# Side-chain swaps in a nanobody against a DNA polymerase ligase N-terminal domain

The target is a DNA polymerase ligase N-terminal domain-containing protein from Dactylosporangium, possibly just one domain of it. The binder is a nanobody, numbered sequentially along its chain rather than by an antibody scheme. All structures here are modeled, and every verdict on binding is a prediction from them, not a measurement.

Target: MDDQGRATFVLHEHAKPRHHFDLRLEEDGVLRSWAVPRGLPDDPRHNRLAVAVPDHDLEHLTYTDADKSIADIGWWQEVDRNDKRIVFTLHGRGAPRTYALIRTDSDWLLHLMKA

Starting nanobody: QVQLVESGGGLVQAGGSLRLSCAASGRTDNILFTGWFRQAPGKEREIVGAIRGSRGSAYYADSVRGRVTISRDYAQNTVYLQMNSLKPEDTAVYYCAAMSLDYVGNLGTVSGYGYWGQGTQVTVSS

In silico complex, binder last:
Amino acid sequence: MDDQGRATFVLHEHAKPRHHFDLRLEEDGVLRSWAVPRGLPDDPRHNRLAVAVPDHDLEHLTYTDADKSIADIGWWQEVDRNDKRIVFTLHGRGAPRTYALIRTDSDWLLHLMKA
Amino acid sequence: QVQLVESGGGLVQAGGSLRLSCAASGRTDNILFTGWFRQAPGKEREIVGAIRGSRGSAYYADSVRGRVTISRDYAQNTVYLQMNSLKPEDTAVYYCAAMSLDYVGNLGTVSGYGYWGQGTQVTVSS
């Protein structure tokens, strides 16, 4: 079966335990997830911390409640990948933006690529 | 932005089968889910099931689980609802609905979907 569907992403915004964001990328039947306490970077000069967290089931994509909302949602596309980085474009509600998730010793960095 | 048109409704005897179609047009590449809902006379509109826009996986309400199948033709932007072992209580107007990027809510609720078709009548005689 030719599934021509695109992979989804969601940026969840949480009020608890502290205000933060979770970036979730659909891959291999799950939502690969990173906590991004300060959200996605707006500036290529300033990276943001990303902390890998457990995968979520796909049903979580649109989940909301009193403490969790959807800051952005749409499709993602892998641009490049190796064992230390994932470069990807998010096609959300605004203009597409390309990011890199870069593995460090204990966590990841989230970097906005120049246009 | 998204237009939906249902078809395939009609009269069928109990125990029979029917396949409904939902043809989508407009900004169909923004659709996250296509849902099927139904409204029996005097009842509230309720979910039957939904299918992901990017994959073939589907959700089904408990009341119809095992009797319905939702599938998708990506080339024709059409979602199908195959209903088997139909019962008189399945008599309802069936609606196709779309959850799009611009309005996202909970999967199983009417309020989660921003775009709706006009509905197609299914009547199951005993």

The target's site includes helical Leu58, Glu59, Leu61 and Thr62; strand residues Thr8, Glu26, Ile70, Ile73 and Trp75; and loop residues such as Asp3, Arg6, Tyr63 and Thr64.

Initially, the binder's CDR1 loop meets target Arg6, Thr62, Ile73 and Trp75. CDR2 reaches Arg6 and Trp75 and forms a salt bridge from its Arg55 to target Glu26, while CDR3 lies over Thr62, Ile70 and Ile73. Each variant carries swaps in the binder and is compared with the parent, the best design so far.

## Arg52 to Leu, Met99 to Asp

This variant likely forms a looser complex than the parent. Arg52 in CDR2 only grazes target Leu58 and Leu61, while Met99 in CDR3 rests against target Thr62. The variant has no reliable modeled placement, so contacts cannot tell us which swap is responsible.

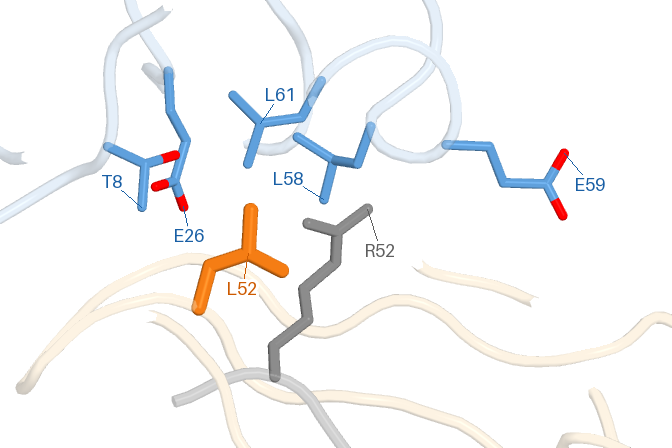
Arg52 to Leu near target Glu26, Leu58 and Leu61, with the old side chain gray, the new one orange and target residues blue. In every panel, a dashed line is a polar contact in that particular model; some don't hold up in repeat predictions, and the text doesn't count them.

## Ser57 to Tyr, Asp102 to Glu

These swaps likely make a far better binder, which becomes the parent. Ser57 in CDR2 has no steady partner, whereas the larger tyrosine reaches target Leu58, a natural match for an aromatic ring. Position 102 in CDR3 makes no lasting contact either way.

The binder also shifts. Its Arg52 now pairs with target Glu26, framework Arg72 with Asp3, and Asn106 with Tyr63, while Ser54 loses some packing. Tyrosine is the plausible driver, though it is not tested alone.

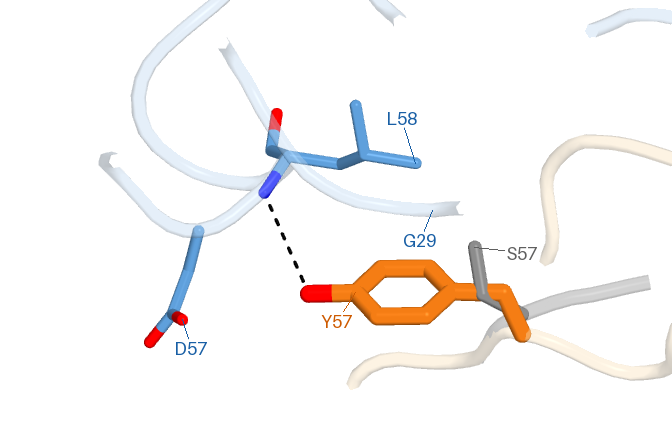
Ser57 to Tyr near target Asp57 and Leu58, with the old binder laid onto the new pose.

## Asn30 to Ser, Arg52 to Leu

Against the parent, this variant is predicted to bind more weakly. Asn30 in CDR1 gives up only glancing contact with target Arg6 and Trp75. Leu52 touches target Thr8 but loses arginine's salt bridge to Glu26 and its contact with Leu58, probably the larger cost.

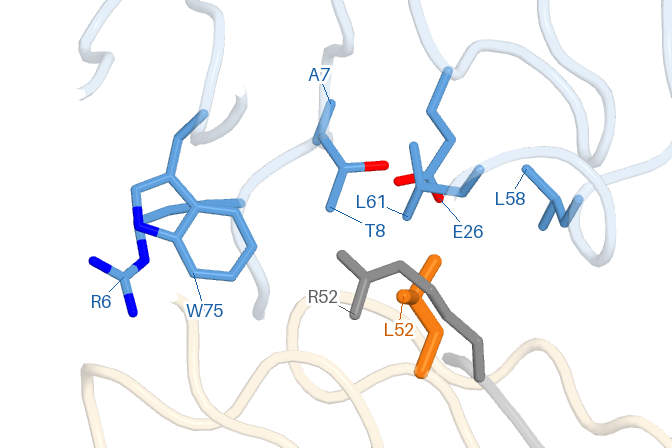
Arg52 to Leu among target Thr8, Glu26 and Leu58.

## Gly53 to Ser, Tyr59 to His

These changes are predicted to hurt binding. Position 53 in CDR2 just brushes the target's N-terminus before and after. His59 hydrogen-bonds to target Glu59, where tyrosine lay against it, but the binder's Asn106 and Leu107 lose their packing. A new hydrogen bond need not repay losses elsewhere.

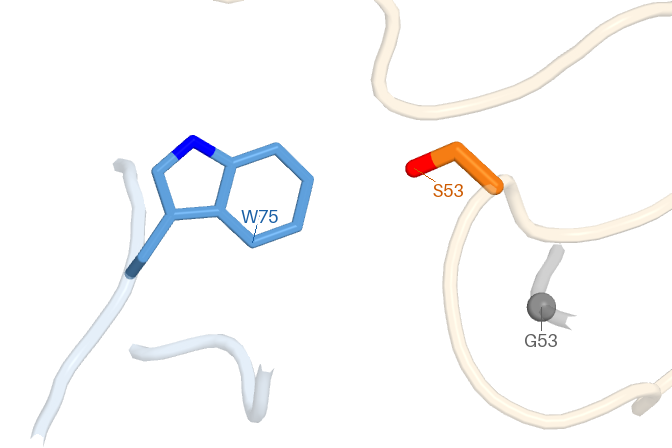
Gly53 to Ser near target Trp75, with the old binder laid onto the new pose.

## Ser54 to Lys, Gly105 to Thr

With the parent as reference, the prediction is worse. Ser54 in CDR2 and Gly105 in CDR3 hydrogen-bond through their backbones to target Asp3 and Thr62, respectively. Lys54 finds no steady partner, and Thr105 bonds to target Thr64 instead. Bulkier side chains may disturb these close backbone approaches.

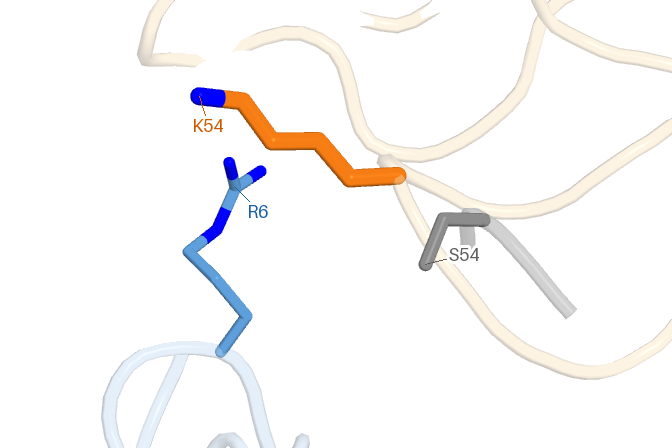
Ser54 to Lys near target Arg6, with the old binder laid onto the new pose.

## Arg52 to His, Val104 to Asn

The complex is likely much looser than the parent's. His52 hydrogen-bonds to target Thr8, leaving Glu26 to the binder's Arg55 in a shifted pose. In CDR3, Asn104 keeps valine's contact with target Thr62 but loses Ile73, a hydrophobic neighbor poorly suited to an amide.

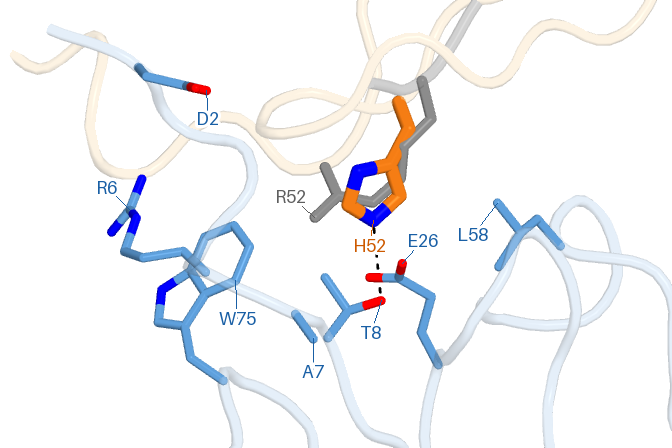
Arg52 to His near target Thr8, Glu26 and Leu58.

## Arg52 to Lys, Tyr57 to Leu

This pair likely gives a poorer binder. Lys52 keeps the salt bridge to target Glu26 but trades Leu58 for Thr8, while Leu57 touches target Leu58 and Glu59. Charge and hydrophobic contact both survive, so the shape of arginine, tyrosine or both may matter.

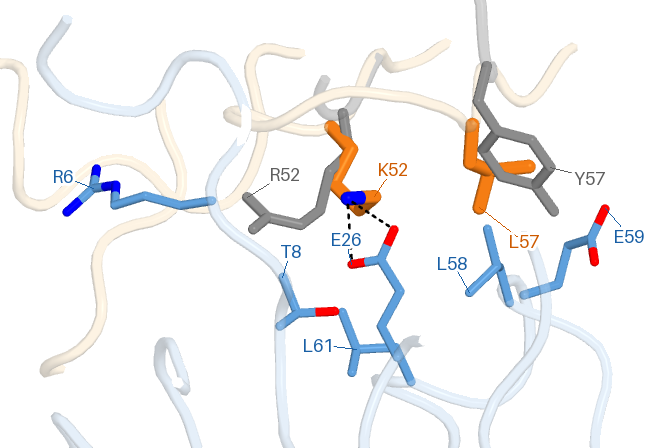
Arg52 to Lys and Tyr57 to Leu near target Glu26, Leu58 and Glu59, with the old binder laid onto the new pose.

## Leu32 to Gly, Arg52 to Asn

Modeled binding is far weaker than the parent's, and the variant cannot be placed with confidence. Glycine removes the CDR1 side chain that covers target Trp75, and asparagine lacks the length and charge that pair Arg52 with target Glu26. Either loss could be serious.

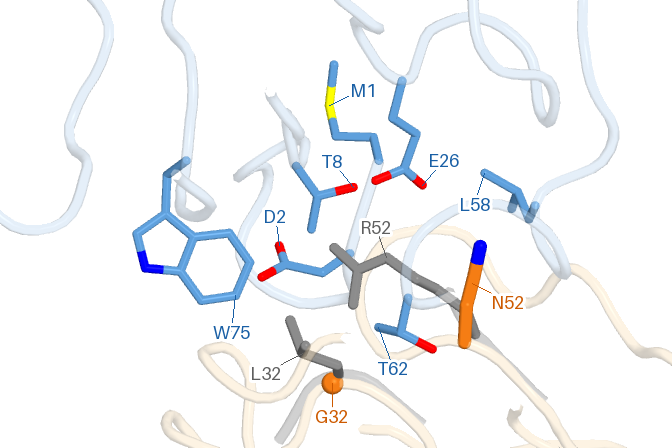
Leu32 to Gly and Arg52 to Asn near target Trp75 and Glu26, with the variant laid onto the parent's pose.

## Leu32 to Met, Asn106 to Tyr

These swaps are expected to hurt binding badly, again leaving the placement uncertain. Methionine is hydrophobic but shaped differently from the leucine on target Trp75. Asn106 in CDR3 leans on target Tyr63 and hydrogen-bonds to the backbone of Thr64, an arrangement a large ring may not fit.

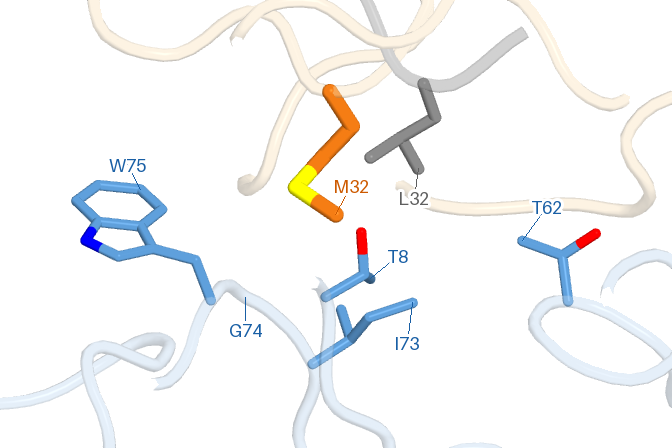
Leu32 to Met near target Ile73 and Trp75.

## Asn30 to Ser, Gly108 to Arg

This variant is predicted to be better and becomes the parent. Ser30 has no steady contact, but Arg108 in CDR3 lies along target Glu59 and forms a salt bridge where glycine offered nothing. The binder's Asp29 also gains a salt bridge to target Arg6, while its Tyr59 and Tyr74 lose packing. The new charge pairs plausibly explain the gain, though neither swap is isolated.

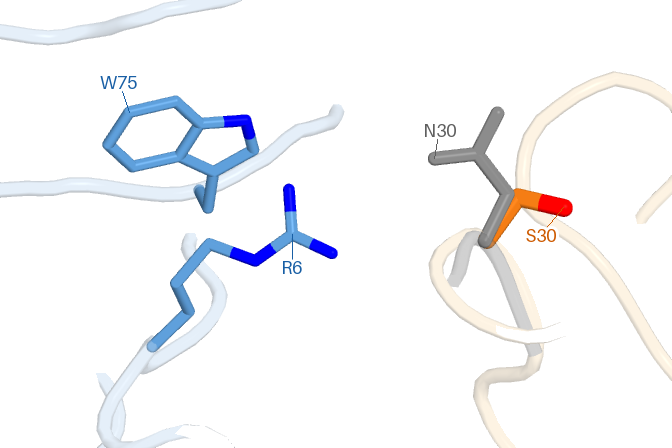
Asn30 to Ser near target Arg6 and Trp75.

## Gly53 to Ala, Tyr57 to Phe

The resulting complex is likely far looser. Phe57 still touches target Leu58 and Glu59, but lacks the hydroxyl with which this parent's tyrosine hydrogen-bonds to Glu59. Ala53 skims target Trp75 rather than Asp3. The pose moves, and the binder loses Asp29's salt bridge and Asn106's contacts, so the damage extends beyond the hydroxyl.

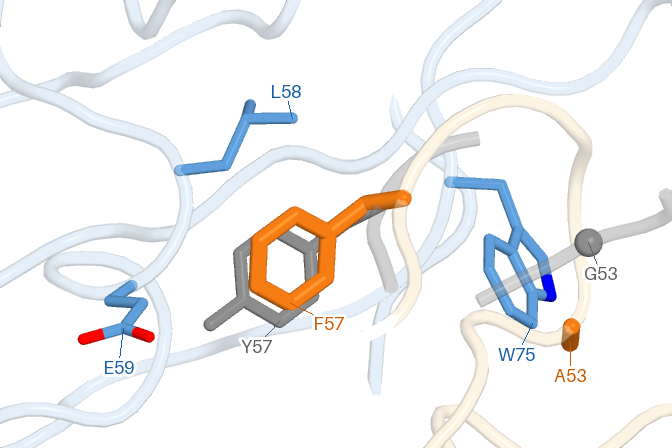
Gly53 to Ala and Tyr57 to Phe near target Trp75, Leu58 and Glu59, with the old binder laid onto the new pose.

## Arg52 to Leu, Tyr103 to Pro

This is likely a much poorer binder. Leu52 settles against target Thr8 and Leu61, abandoning Glu26 and Leu58 as the pose shifts. Position 103 has no steady target contact in either form, but proline restricts the backbone and could distort CDR3.

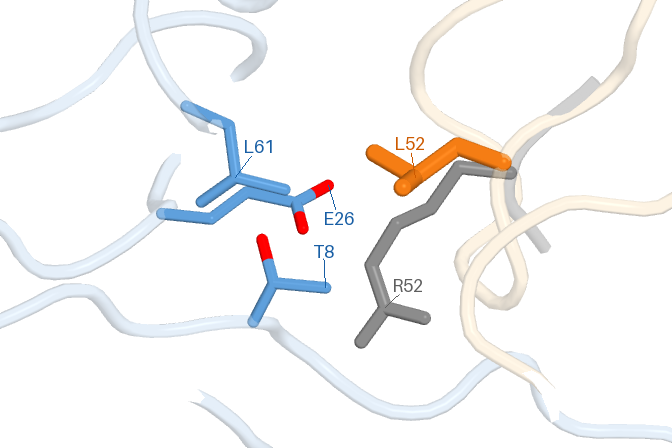
Arg52 to Leu near target Thr8, Glu26 and Leu61, with the old binder laid onto the new pose.

## Arg55 to Lys, Met99 to Gln

Predicted binding is tighter, and this variant becomes the parent. Position 55 now has no steady partner as either arginine or lysine. Gln99 keeps methionine's contact with target Thr62 and adds a hydrogen bond, its amide suiting threonine's polar character. The binder's Phe33 also gains contact with Thr62. Glutamine is the likelier contributor, though the swaps come together.

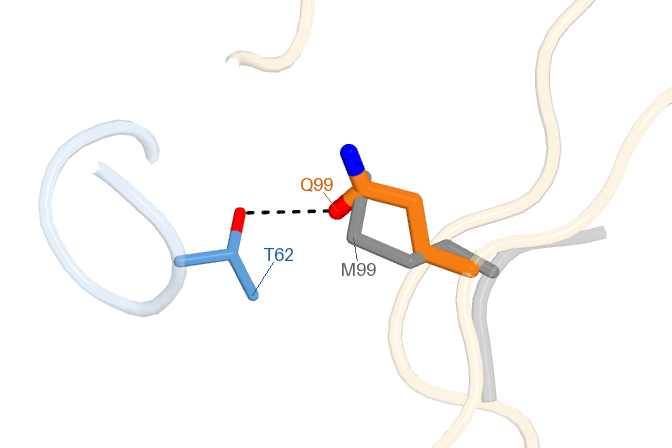
Met99 to Gln beside target Thr62.

## Arg52 to Leu, Tyr103 to Gln

These changes are predicted to weaken binding. Leu52 retains target Leu58 but cannot form the salt bridge to Glu26, and Gln103, like tyrosine, stays off the target. The binder shifts, losing the hydrogen bonds from Tyr57 to target Glu59 and from Gln99 to Thr62.

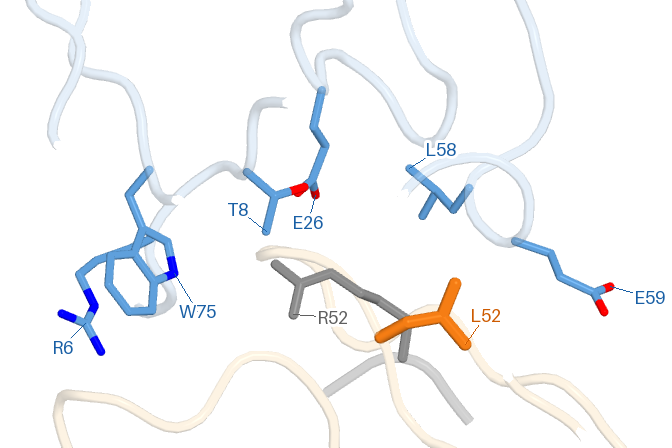
Arg52 to Leu near target Glu26 and Leu58.

## Arg52 to Ser, Tyr57 to Phe

Relative to the parent, the modeled outcome is worse. Ser52 hardly reaches target Leu58 and loses Glu26, while Phe57 keeps its packing but drops the hydrogen bond to target Glu59. A new bond from the binder's Ser54 to Glu26 apparently does not compensate.

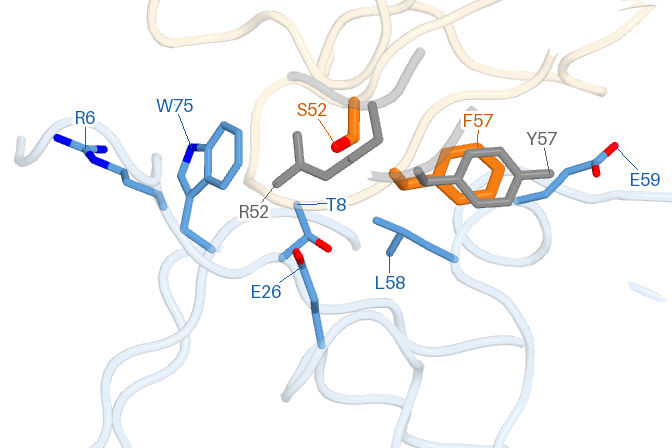
Arg52 to Ser and Tyr57 to Phe near target Glu26, Leu58 and Glu59.

## Leu32 to Lys, Asn106 to Asp

This complex is likely far looser, with no dependable pose. Lysine puts a charge where leucine covers target Trp75. Aspartate matches asparagine's size but lacks its side-chain hydrogen-bond donor, which may be needed at the backbone of target Thr64.

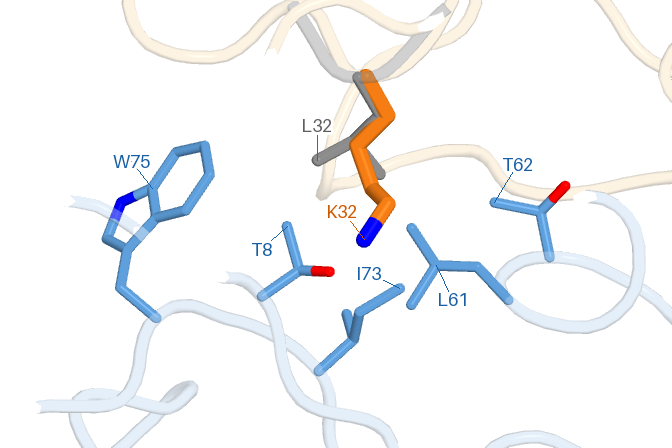
Leu32 to Lys near target Ile73 and Trp75, with the variant laid onto the parent's pose.

## Tyr57 to Arg, Gly105 to His

These swaps likely yield a far poorer binder. Arg57 merely grazes target Asp57, giving up Leu58 and Glu59, so nearby acids do not guarantee arginine a partner. His105 preserves the backbone bond to target Thr62, but its neighbors Asn106 and Arg108 lose packing, perhaps through crowding.

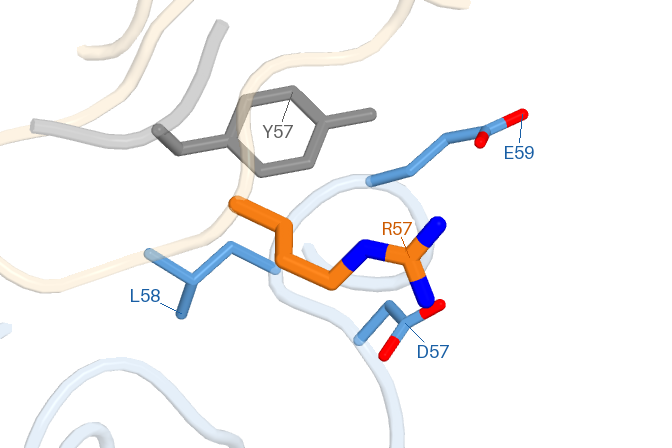
Tyr57 to Arg near target Asp57, Leu58 and Glu59.

## Leu101 to Met, Arg108 to His

This variant is expected to bind more weakly than the parent. Met101 in CDR3 keeps target Trp75 but trades Ile73 for Gly74 and a backbone bond to Arg93. His108, shorter than arginine and mostly uncharged, replaces the salt bridge and packing at target Glu59 with a hydrogen bond, probably a poor exchange.

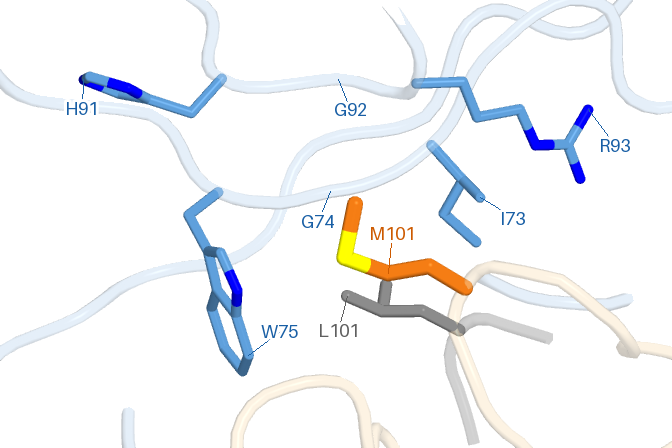
Leu101 to Met near target Ile73, Gly74, Trp75 and Arg93.

## The final design

The best design carries Asn30 to Ser, Arg55 to Lys, Ser57 to Tyr, Met99 to Gln, Asp102 to Glu and Gly108 to Arg. It has a confidently modeled interface and is predicted to bind far better than the starting nanobody.

Final nanobody: QVQLVESGGGLVQAGGSLRLSCAASGRTDSILFTGWFRQAPGKEREIVGAIRGSKGYAYYADSVRGRVTISRDYAQNTVYLQMNSLKPEDTAVYYCAAQSLEYVGNLRTVSGYGYWGQGTQVTVSS

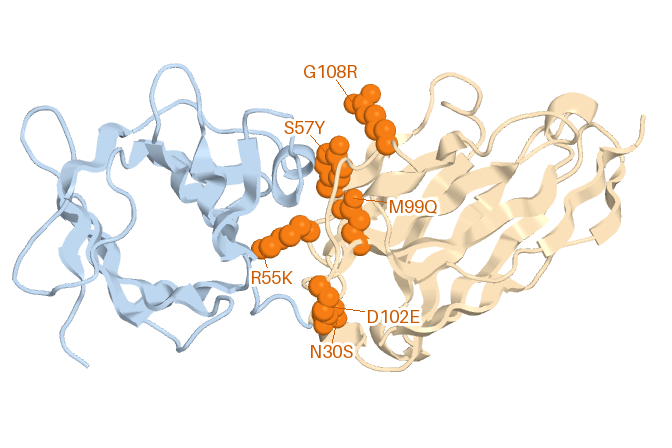
The final complex, with the target pale blue, the binder pale orange and side chains that differ from the start as orange spheres.

## What this target wants from a binder

The predictions favor long, positive side chains facing the target's glutamates: Arg52 at Glu26 and Arg108 at Glu59. Binder Asp29 and Arg72 add charge pairs with target Arg6 and Asp3. Tyr57 supplies both a ring for target Leu58 and a hydroxyl for Glu59.

The target's Ile70, Ile73 and Trp75 suit branched hydrophobic residues, here Leu32, Leu101 and Val104. Target Thr62 takes a mixture of packing and hydrogen bonds from Phe33, Gln99, Val104 and the Gly105 backbone, while Asn106 offers a compact amide to target Tyr63 and Thr64.

The predictions argue against replacing binder Arg52 or Tyr57, altering Leu32 or Asn106, or enlarging Gly53 or Gly105. Every variant carries paired swaps, so these preferences are inferences, best supported at position 52, where many different replacements all accompany weaker predicted binding.